Redesigning a minibinder against a bacterial nucleotidyltransferase domain

The target is a bacterial nucleotidyltransferase domain-containing protein.

Target sequence: MQAVAAVTDDQLEAITKAIRCASDPVGVVLFGSQVSGRVDRDSDIDLLIVEQEPFSRHRSRRKRIADIRRRLPKIGIPYDVLLYATEEVDRWRDARNHVIARALREGRVLYGEGA

Starting binder sequence: MFTLWFVGYDEKKNIVYLALKDEEGAIYLGEAKIVPLEKEEELEVTVEYDDEDDVPVTKSFKVFNGGNAVEVAKEIVAKINQ

Predicted structure:
Amino acid sequence: MQAVAAVTDDQLEAITKAIRCASDPVGVVLFGSQVSGRVDRDSDIDLLIVEQEPFSRHRSRRKRIADIRRRLPKIGIPYDVLLYATEEVDRWRDARNHVIARALREGRVLYGEGA
Amino acid sequence: MFTLWFVGYDEKKNIVYLALKDEEGAIYLGEAKIVPLEKEEELEVTVEYDDEDDVPVTKSFKVFNGGNAVEVAKEIVAKINQ
């Protein structure tokens, strides 16, 4: 049996707690292979984090992603972090096969509002 | 250097959606409308990203028309990495 990089529920709870400590999300959604169940050695933890306030030069997306990544638990599985404002998510929510629309449709809500 | 992280194709609208990940883990969202090869030799791509001042911007550029979503995505990555 091959060892796989499947995230556990306890790890998801720790991830959610870290995100809520590092940011002010209205929603946190796990998506991708960790939700579909086809996890393999190269599977990442794909996270969509939604905040209400838009990003700008005065509210940097990059700096907030860095802060979130610094607080995420070190569990040996790489993270892919998508951080978007509610208005950005709402724009793409119905765009067929867009990554955001798929995350909302197929993802597992870890906190707050999803699809 | 960017890697192609995600590709989604809307066959009804003929739009390729893509996400590119840079070496720092930032994700950029882009799209291109696909047209038949015989109609256009290049396609217009738009990418939404945060510029060097952390301002969200949209950039447009042209890539060679690969004829399908996978080949177009490859052309986009090649262009962005030059």
């Amino acid at each position: 049996m091959q060892a796989v990089a499947a995230v556990t529920d306890d790890q998801l709870e720790a991830i959610t707690k870290a995100i809520r400590c590092a940011s002010d999300p209205v929603g946190v959604v796990l998506f991708g292979s960790q939700v579909s169940g086809r996890v393999d050695r190269d599977s990442d933890i794909d996270l969509l984090i939604v905040e209400q306030e838009p990003f700008s030069r005065h509210r940097s997306r990059r700096k907030r992603i860095a802060d979130i990544r610094r607080r995420l638990p070190k569990i040996g599985i790489p993270y892919d972090v998508l951080l978007y404002a509610t208005e950005e998510v709402d724009r793409w929510r119905d765009a067929r096969n867009h990554v955001i629309a798929r995350a909302l449709r197929e993802g597992r809500v870890l906190y707050g509002e999803g699809a | 250097m960017f890697t192609l992280w995600f590709v989604g194709y809307d066959e009804k609208k003929n739009i390729v959606y893509l996400a590119l990940k840079d070496e720092e883990g930032a994700i950029y969202l882009g799209e291109a409308k696909i047209v038949p090869l015989e109609k256009e030799e290049e396609l217009e791509v738009t990418v939404e990203y945060d510029d060097e001042d952390d301002v969200p911007v949209t950039k447009s550029f042209k890539v060679f028309n690969g004829g399908n979503a996978v080949e177009v995505a490859k052309e986009i990555v090649a262009k962005i990495n030059q």

All structures and binding changes here are computed predictions, not laboratory measurements.

1. The p.Lys12Glu variant's predicted affinity stays about level with that of the starting design, which remains the baseline. In a binder loop, Lys12 holds a positive charge near the target's Arg96, and glutamate turns that pairing into a salt bridge. The better charge match brings no clear benefit, perhaps because water competes for both side chains.

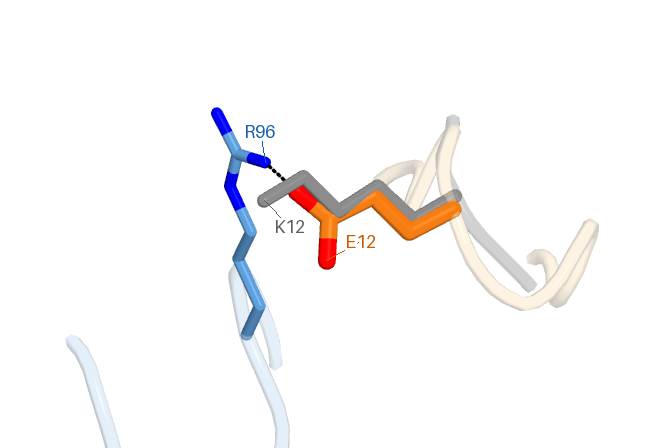
The p.Lys12Glu site, with the old side chain in gray, the new one in orange and target Arg96 in blue. Throughout, dashed lines are the polar contacts of just the one model drawn; some don't hold up in repeat predictions, and the text doesn't count them.

2. Once p.Tyr9Glu/p.Asp22Tyr/p.Leu29Ile/p.Glu31Ala is introduced, the modelled interaction weakens. Among these strand positions, binder residue 9 loses its backbone hydrogen bond to target Asn97, and residue 22 trades a salt bridge with target Arg62 for packing. Ile29 gains a backbone hydrogen bond to target Tyr84, and Ala31 meets target Trp92 and His98, but binder Phe6 loses touch with target His98 and Val99. The losses seem to outweigh the gains.

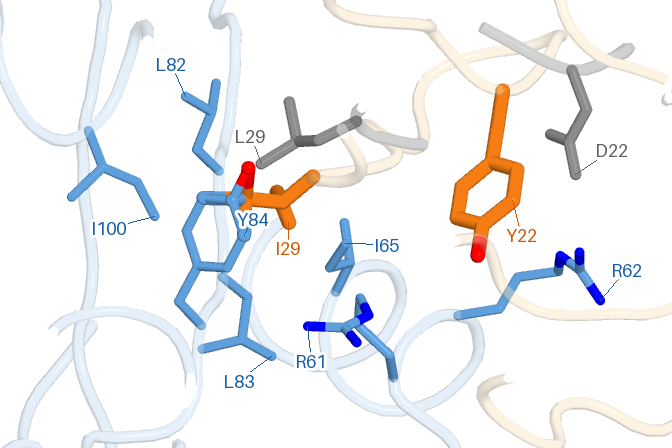
The p.Leu29Ile and p.Asp22Tyr sites, with the old binder laid onto the new pose, near target Arg62, Ile65, Tyr84 and Ile100.

3. In the prediction, p.Leu29Gly favors complex formation, and it becomes the baseline. This position in the binder's third strand gives up packing against target Tyr84 and His98 but gains a backbone hydrogen bond to Tyr84. Binder Ala26 also reaches target Ile65, and binder Trp5 exchanges target Val99 for Asp46. The benefit may come from how the strand settles, more than from glycine itself.

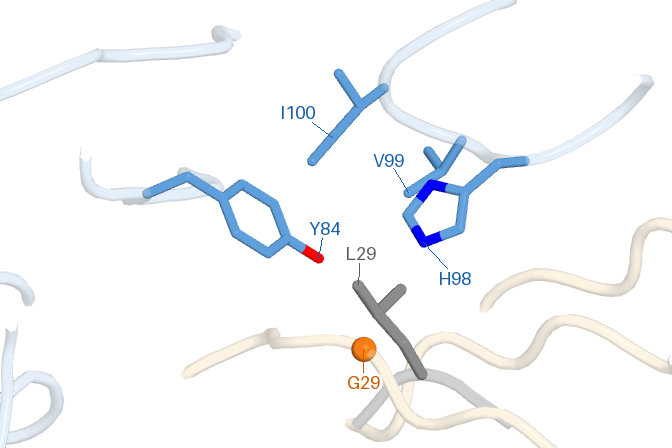
The p.Leu29Gly site beside target Tyr84, His98, Val99 and Ile100.

4. The substitution p.Glu44Asp is expected to leave the binder holding the target less tightly. Neither residue makes a lasting target contact from this spot in the fourth strand. The backbone hydrogen bond from binder Gly29 to target Tyr84 disappears, which may account for the decline, though the contacts do not show why it goes.

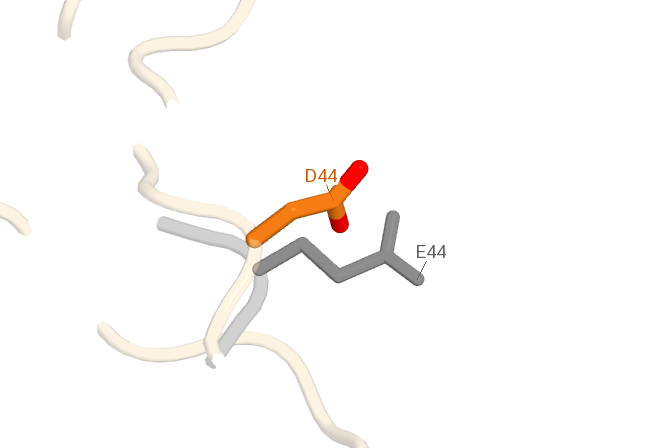
The p.Glu44Asp site, with no target residue close enough to draw.

5. The modelled interface after p.Glu11Ile is less stable. The binder's loop residue Glu11 forms a salt bridge with target Arg96, whereas uncharged isoleucine finds no steady partner. This suggests that the acid at position 11 is more useful than the extra one tried next door.

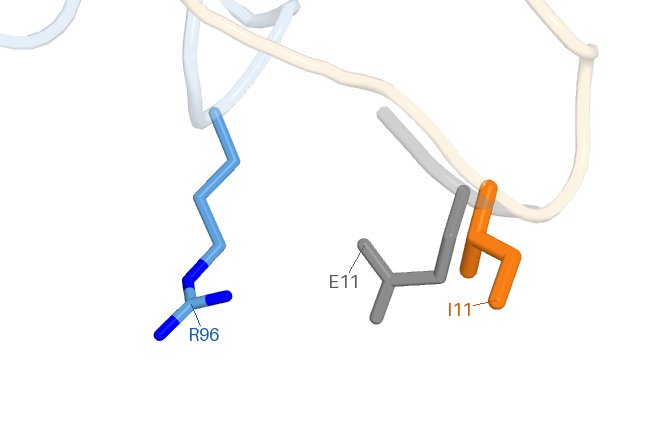
The p.Glu11Ile site and target Arg96.

6. If the binder undergoes p.Glu11Lys/p.Ala26Lys/p.Tyr28Gln/p.Asp54Glu, its complex is predicted to form far less readily. In the baseline, Glu11 pairs with target Arg96, Ala26 rests on target Ile65, and Tyr28 and Asp54 both engage target Arg61 and Arg62. The variant cannot be placed reliably, so its contacts are unknown. Two new lysines facing an arginine-rich surface are a plausible problem, but no substitution is isolated.

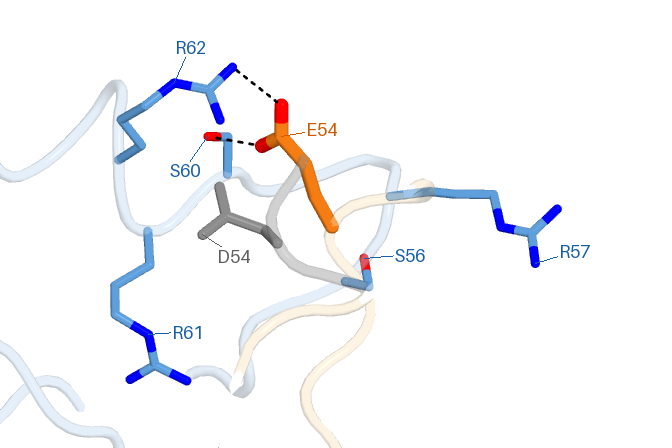
The p.Asp54Glu site with target Ser56, Arg57, Ser60, Arg61 and Arg62.

7. The predicted affinity of p.Phe6Tyr/p.Lys12Glu/p.Gly29Leu/p.Glu40Pro rises above the baseline, and all four substitutions are carried forward. In the binder's first strand, Tyr6 keeps the ring's packing against target His98, Val99 and Arg102, while its hydroxyl bonds to the backbone of target Asn97. The restored Leu29 retains the backbone hydrogen bond seen with glycine and also nestles among target Tyr84, Trp92, His98 and Ile100. The binder's loop residues Glu12 and Pro40 make no lasting contact. Pairing hydrogen bonds with packing at positions 6 and 29 is an attractive explanation, although the credit belongs to the set.

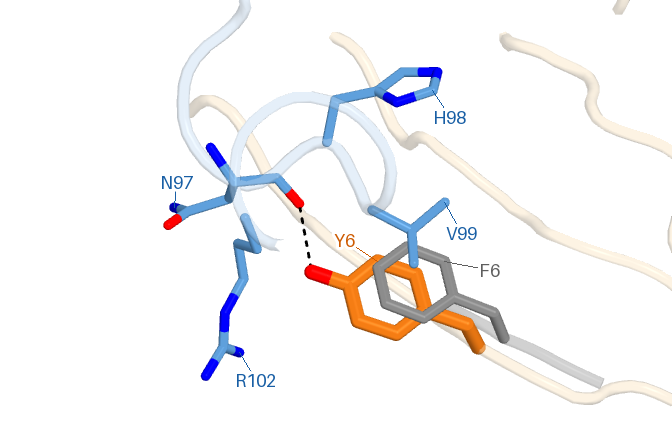
The p.Phe6Tyr site beside target Asn97, His98, Val99 and Arg102.

8. With p.Tyr6Phe/p.Tyr9Asp/p.Tyr17Leu/p.Asp54Met in place, the computed interaction weakens sharply, and no trustworthy bound arrangement emerges. The set removes the binder's Tyr6 hydroxyl, its Tyr9 ring and the Tyr17 ring that lies against target Ala95 and His98. It also takes away the loop charge that pairs with target Arg61. Any of these losses could contribute.

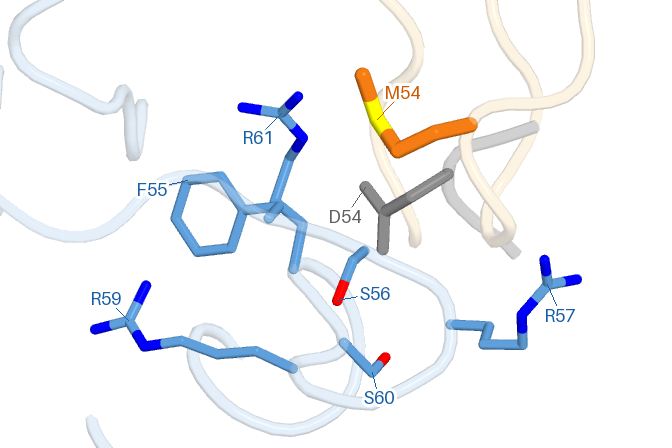
The p.Asp54Met site with target Phe55, Ser56, Arg57, Arg59, Ser60 and Arg61.

9. According to the prediction, p.Ile15Val leaves complex formation essentially unaffected, and the baseline stays. Neither side chain engages the target from this position in the second strand, so trimming one carbon appears to matter little.

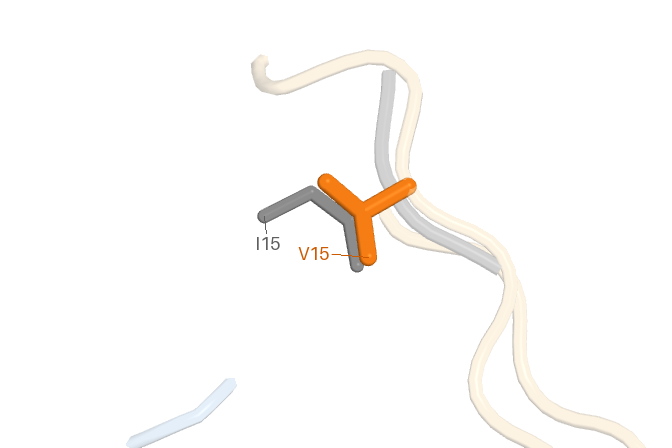
The p.Ile15Val site, with no target residue in drawing range.

10. The pair p.Leu29Glu/p.Val55Trp is expected to leave the binder attached much less tightly. Binder Glu29 makes hydrogen bonds to target Tyr84 and His98, but loses the backbone bond and the packing against Tyr84 and Ile100. In a binder loop, Trp55 gains contact with target Arg57. The cost of placing a charge in a largely nonpolar patch is a likely cause, though the tryptophan may share the blame.

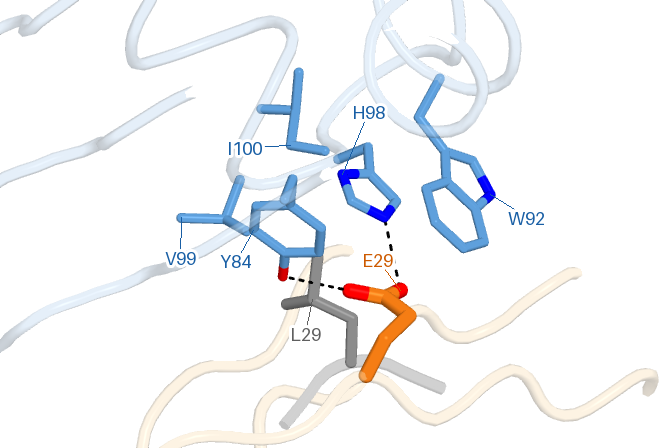
The p.Leu29Glu site among target Tyr84, Trp92, His98, Val99 and Ile100.

11. After p.Tyr6Glu/p.Ile34Leu/p.Glu38Ser/p.Asn68Ser, the interface is predicted to be less stable. Only binder position 6 touches the target. Glutamate there gains a salt bridge with target Arg102 but gives up the hydrogen bond to Asn97 and the packing on His98 and Val99. A charge pair seems a poor replacement for the ring, although the other substitutions could act indirectly.

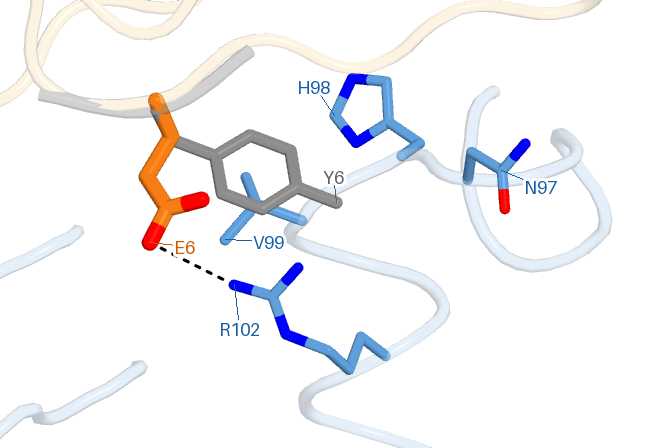
The p.Tyr6Glu site beside target Asn97, His98, Val99 and Arg102.

12. If the binder takes on p.Val16Phe/p.Lys62Arg, its complex is expected to form less readily. These positions, in its second and fifth strands, have no steady target partner before or after. Binder Trp5 loses contact with target Val99, but the interface offers little explanation. The bulkier phenylalanine might disturb the binder's own packing.

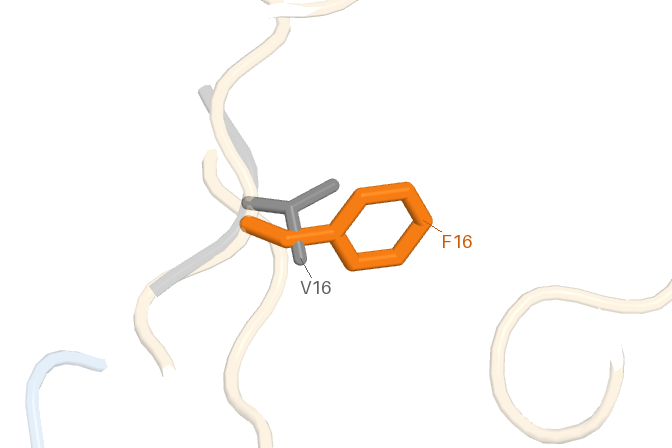
The p.Val16Phe site, with no target residue near enough to show.

13. The p.Ile27Thr variant's computed affinity sinks below the baseline. From the binder's third strand, Ile27 covers target Asp80, Val81 and Leu82 and pairs backbone to backbone with Val81. Threonine bonds to Val81 through its side chain instead and keeps only the Leu82 packing. Binder Trp5 also loses its hydrogen bond to target Asp80. A nonpolar side chain probably helps seat the two strands together.

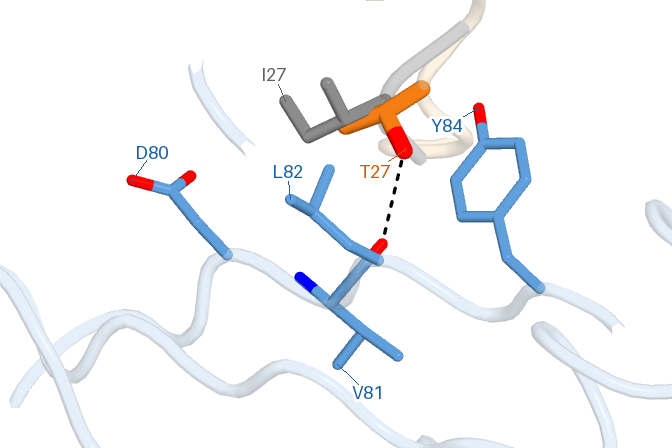
The p.Ile27Thr site against target Asp80, Val81, Leu82 and Tyr84.

14. Once p.Lys62Arg is introduced alone, the modelled interaction persists almost unaltered, and the baseline is kept. Binder position 62 stays positive and makes no stable target contact. This points to p.Val16Phe as the likelier source of the decline in trial 12.

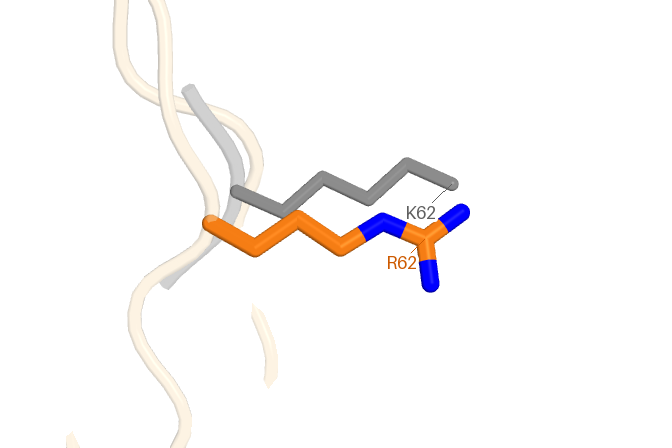
The binder's p.Lys62Arg site, with no target residue close enough to draw.

15. The set p.Gly8Ala/p.Gly25Ser/p.Ile27Phe/p.Leu29Thr is predicted to strongly disfavor complex formation. Binder Ala8 and Ser25 add packing on target Asn97 and Arg69, respectively. However, Phe27 loses the backbone pairing with target Val81, and Thr29 loses its backbone bond to target Tyr84 along with contact to Trp92 and Ile100. The third strand appears to fit less well, which small gains elsewhere may be unable to offset.

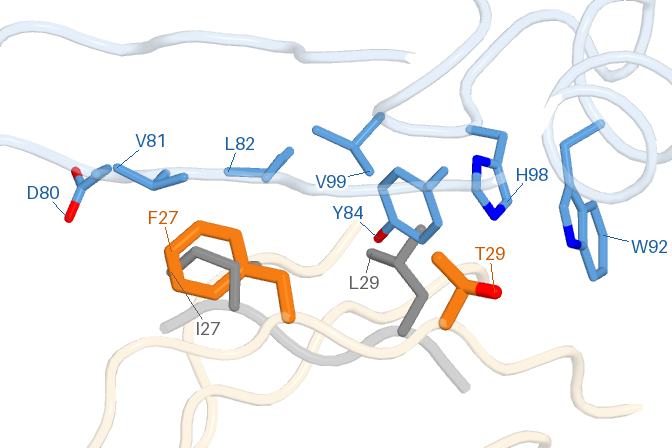
The p.Ile27Phe and p.Leu29Thr sites near target Val81, Leu82, Tyr84, Trp92 and His98.

16. In the model, p.Tyr9Phe/p.Asp53Ser leaves the binder holding the target more tightly, and the pair joins the baseline. Phe9 keeps the backbone hydrogen bond to target Asn97, which needs no side-chain hydroxyl. In the binder loop, Asp53 only grazes target Ser56 and Arg57, and serine has no steady contact. Elsewhere, binder Tyr28 meets target Arg61, binder Glu52 meets target Arg62, and binder Asp50 bonds to target Tyr84. The loop may be settling more favorably, but neither substitution can be credited alone.

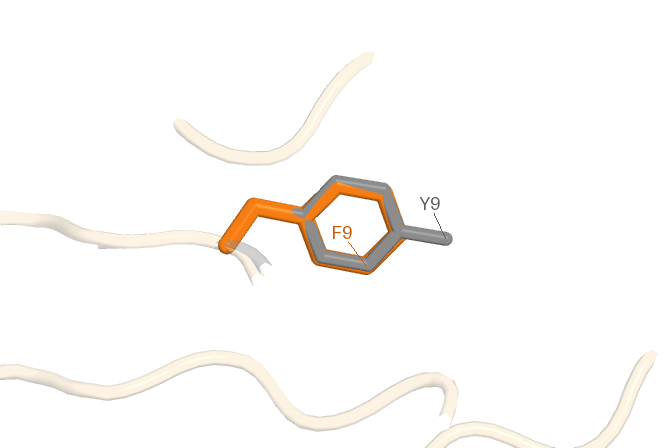
The p.Tyr9Phe site, with no target residue in drawing range.

17. The computed interface after p.Phe9Ile/p.Glu52Ala is about as stable as before, so the baseline stands. Binder Ile9 preserves the backbone bond to target Asn97, and Ala52 still rests against target Arg62. Neither contact seems to need the previous side chain.

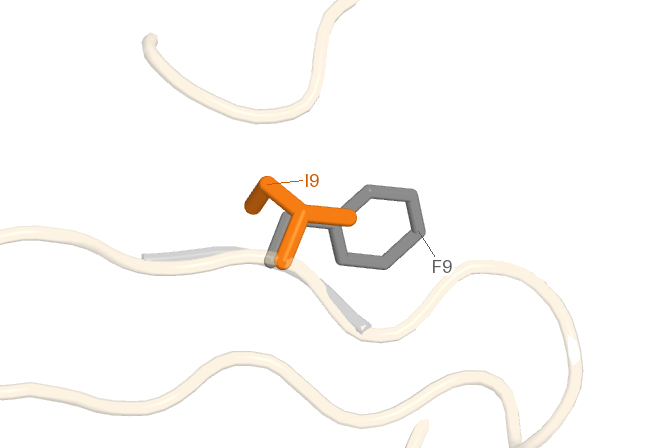
The p.Phe9Ile site, with no target residue near enough to show.

18. With p.Tyr6Gly/p.Glu31Ala/p.Val55Glu/p.Ser60Thr in the binder, the complex is expected to form far less readily. Gly6 loses all of tyrosine's target contacts. Ala31 touches target Trp92 but cannot reproduce glutamate's hydrogen bond to it or the salt bridge with target Arg91. Binder residue 55 still only brushes target Arg57, and residue 60 has no steady partner, so positions 6 and 31 are the main suspects.

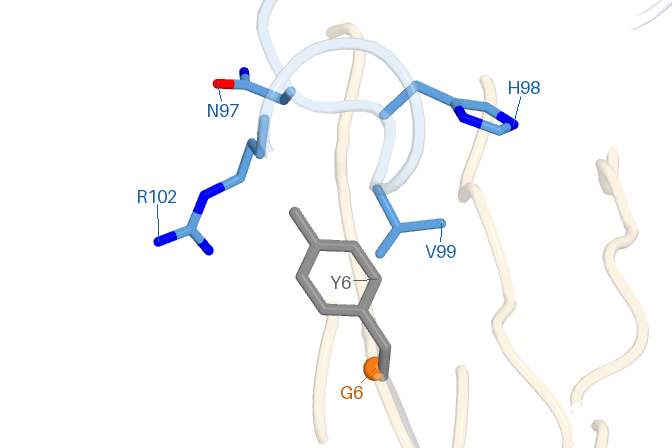
The p.Tyr6Gly site beside target Asn97, His98, Val99 and Arg102.

19. The predicted affinity of p.Gly8Gln/p.Phe9Trp/p.Tyr28Met/p.Glu52Trp falls far below the baseline. Binder Gln8 packs against target Asn97, but Trp9 loses the backbone bond to that residue. Met28 gives up the packing on target Arg61, and Trp52 leaves target Arg62 and merely skims Arg61. Three of the substitutions add bulk, which may push the binder out of its close fit.

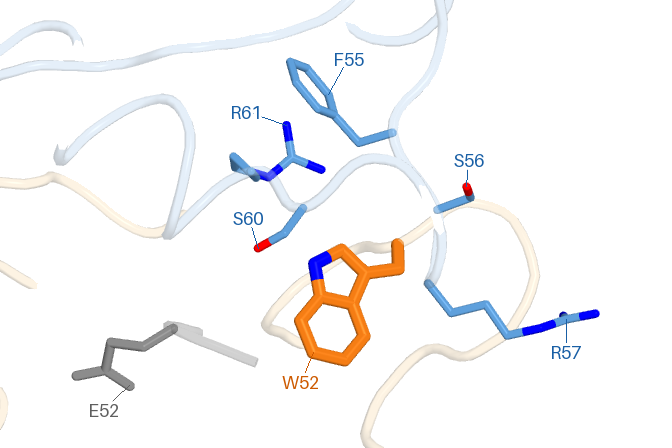
The p.Glu52Trp site, with the old binder laid onto the new pose, near target Phe55, Ser56, Arg57, Ser60 and Arg61.

The best design overall comes from trial 16 and is predicted to bind far better than the start, with a confidently modelled interface. It carries p.Phe6Tyr/p.Tyr9Phe/p.Lys12Glu/p.Glu40Pro/p.Asp53Ser, position 29 having returned to leucine.

Final binder sequence: MFTLWYVGFDEEKNIVYLALKDEEGAIYLGEAKIVPLEKPEELEVTVEYDDESDVPVTKSFKVFNGGNAVEVAKEIVAKINQ

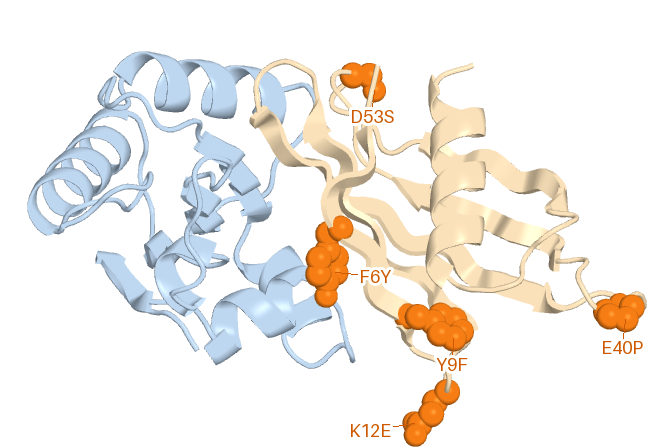
The whole final complex, with the target in pale blue, the binder in pale orange and side chains that differ from the start as orange spheres.

The predictions favor a binder whose third strand pairs with the target's backbone at Val81, here through Gly25 and Ile27, and bonds to target Tyr84 through the backbone of position 29. Isoleucine suits position 27, over target Leu82. At position 29, glycine can serve when the backbone bond forms, but the best design combines that bond with leucine packed among target Tyr84, Trp92, His98 and Ile100.

Around that strand, the favored design uses aromatic rings. Binder Tyr6 covers target His98 and Val99 while bonding to Asn97. Binder Trp5 lies against target Phe31, Asp80 and Leu82, and binder Tyr17 against target Ala95 and His98, though neither is tested alone. Binder position 9 works through its backbone and appears to accept phenylalanine or isoleucine. Acids seem to suit the target's arginine-rich edges, most clearly binder Glu11 opposite target Arg96. Support for binder Glu31, by target Arg91, and binder Asp54, by target Ser60 and Arg61, comes only from combined substitutions.

The predictions argue against threonine at binder position 27 and against losing the acid at 11. With less certainty, they also disfavor a charge at 29, removal of the ring at 6, and extra bulk at 8 or 16. Even a conservative change away from the interface, such as p.Glu44Asp, can carry a cost. Above all, they favor keeping backbone hydrogen bonds and close packing together, and give little reason to trade either for a new salt bridge.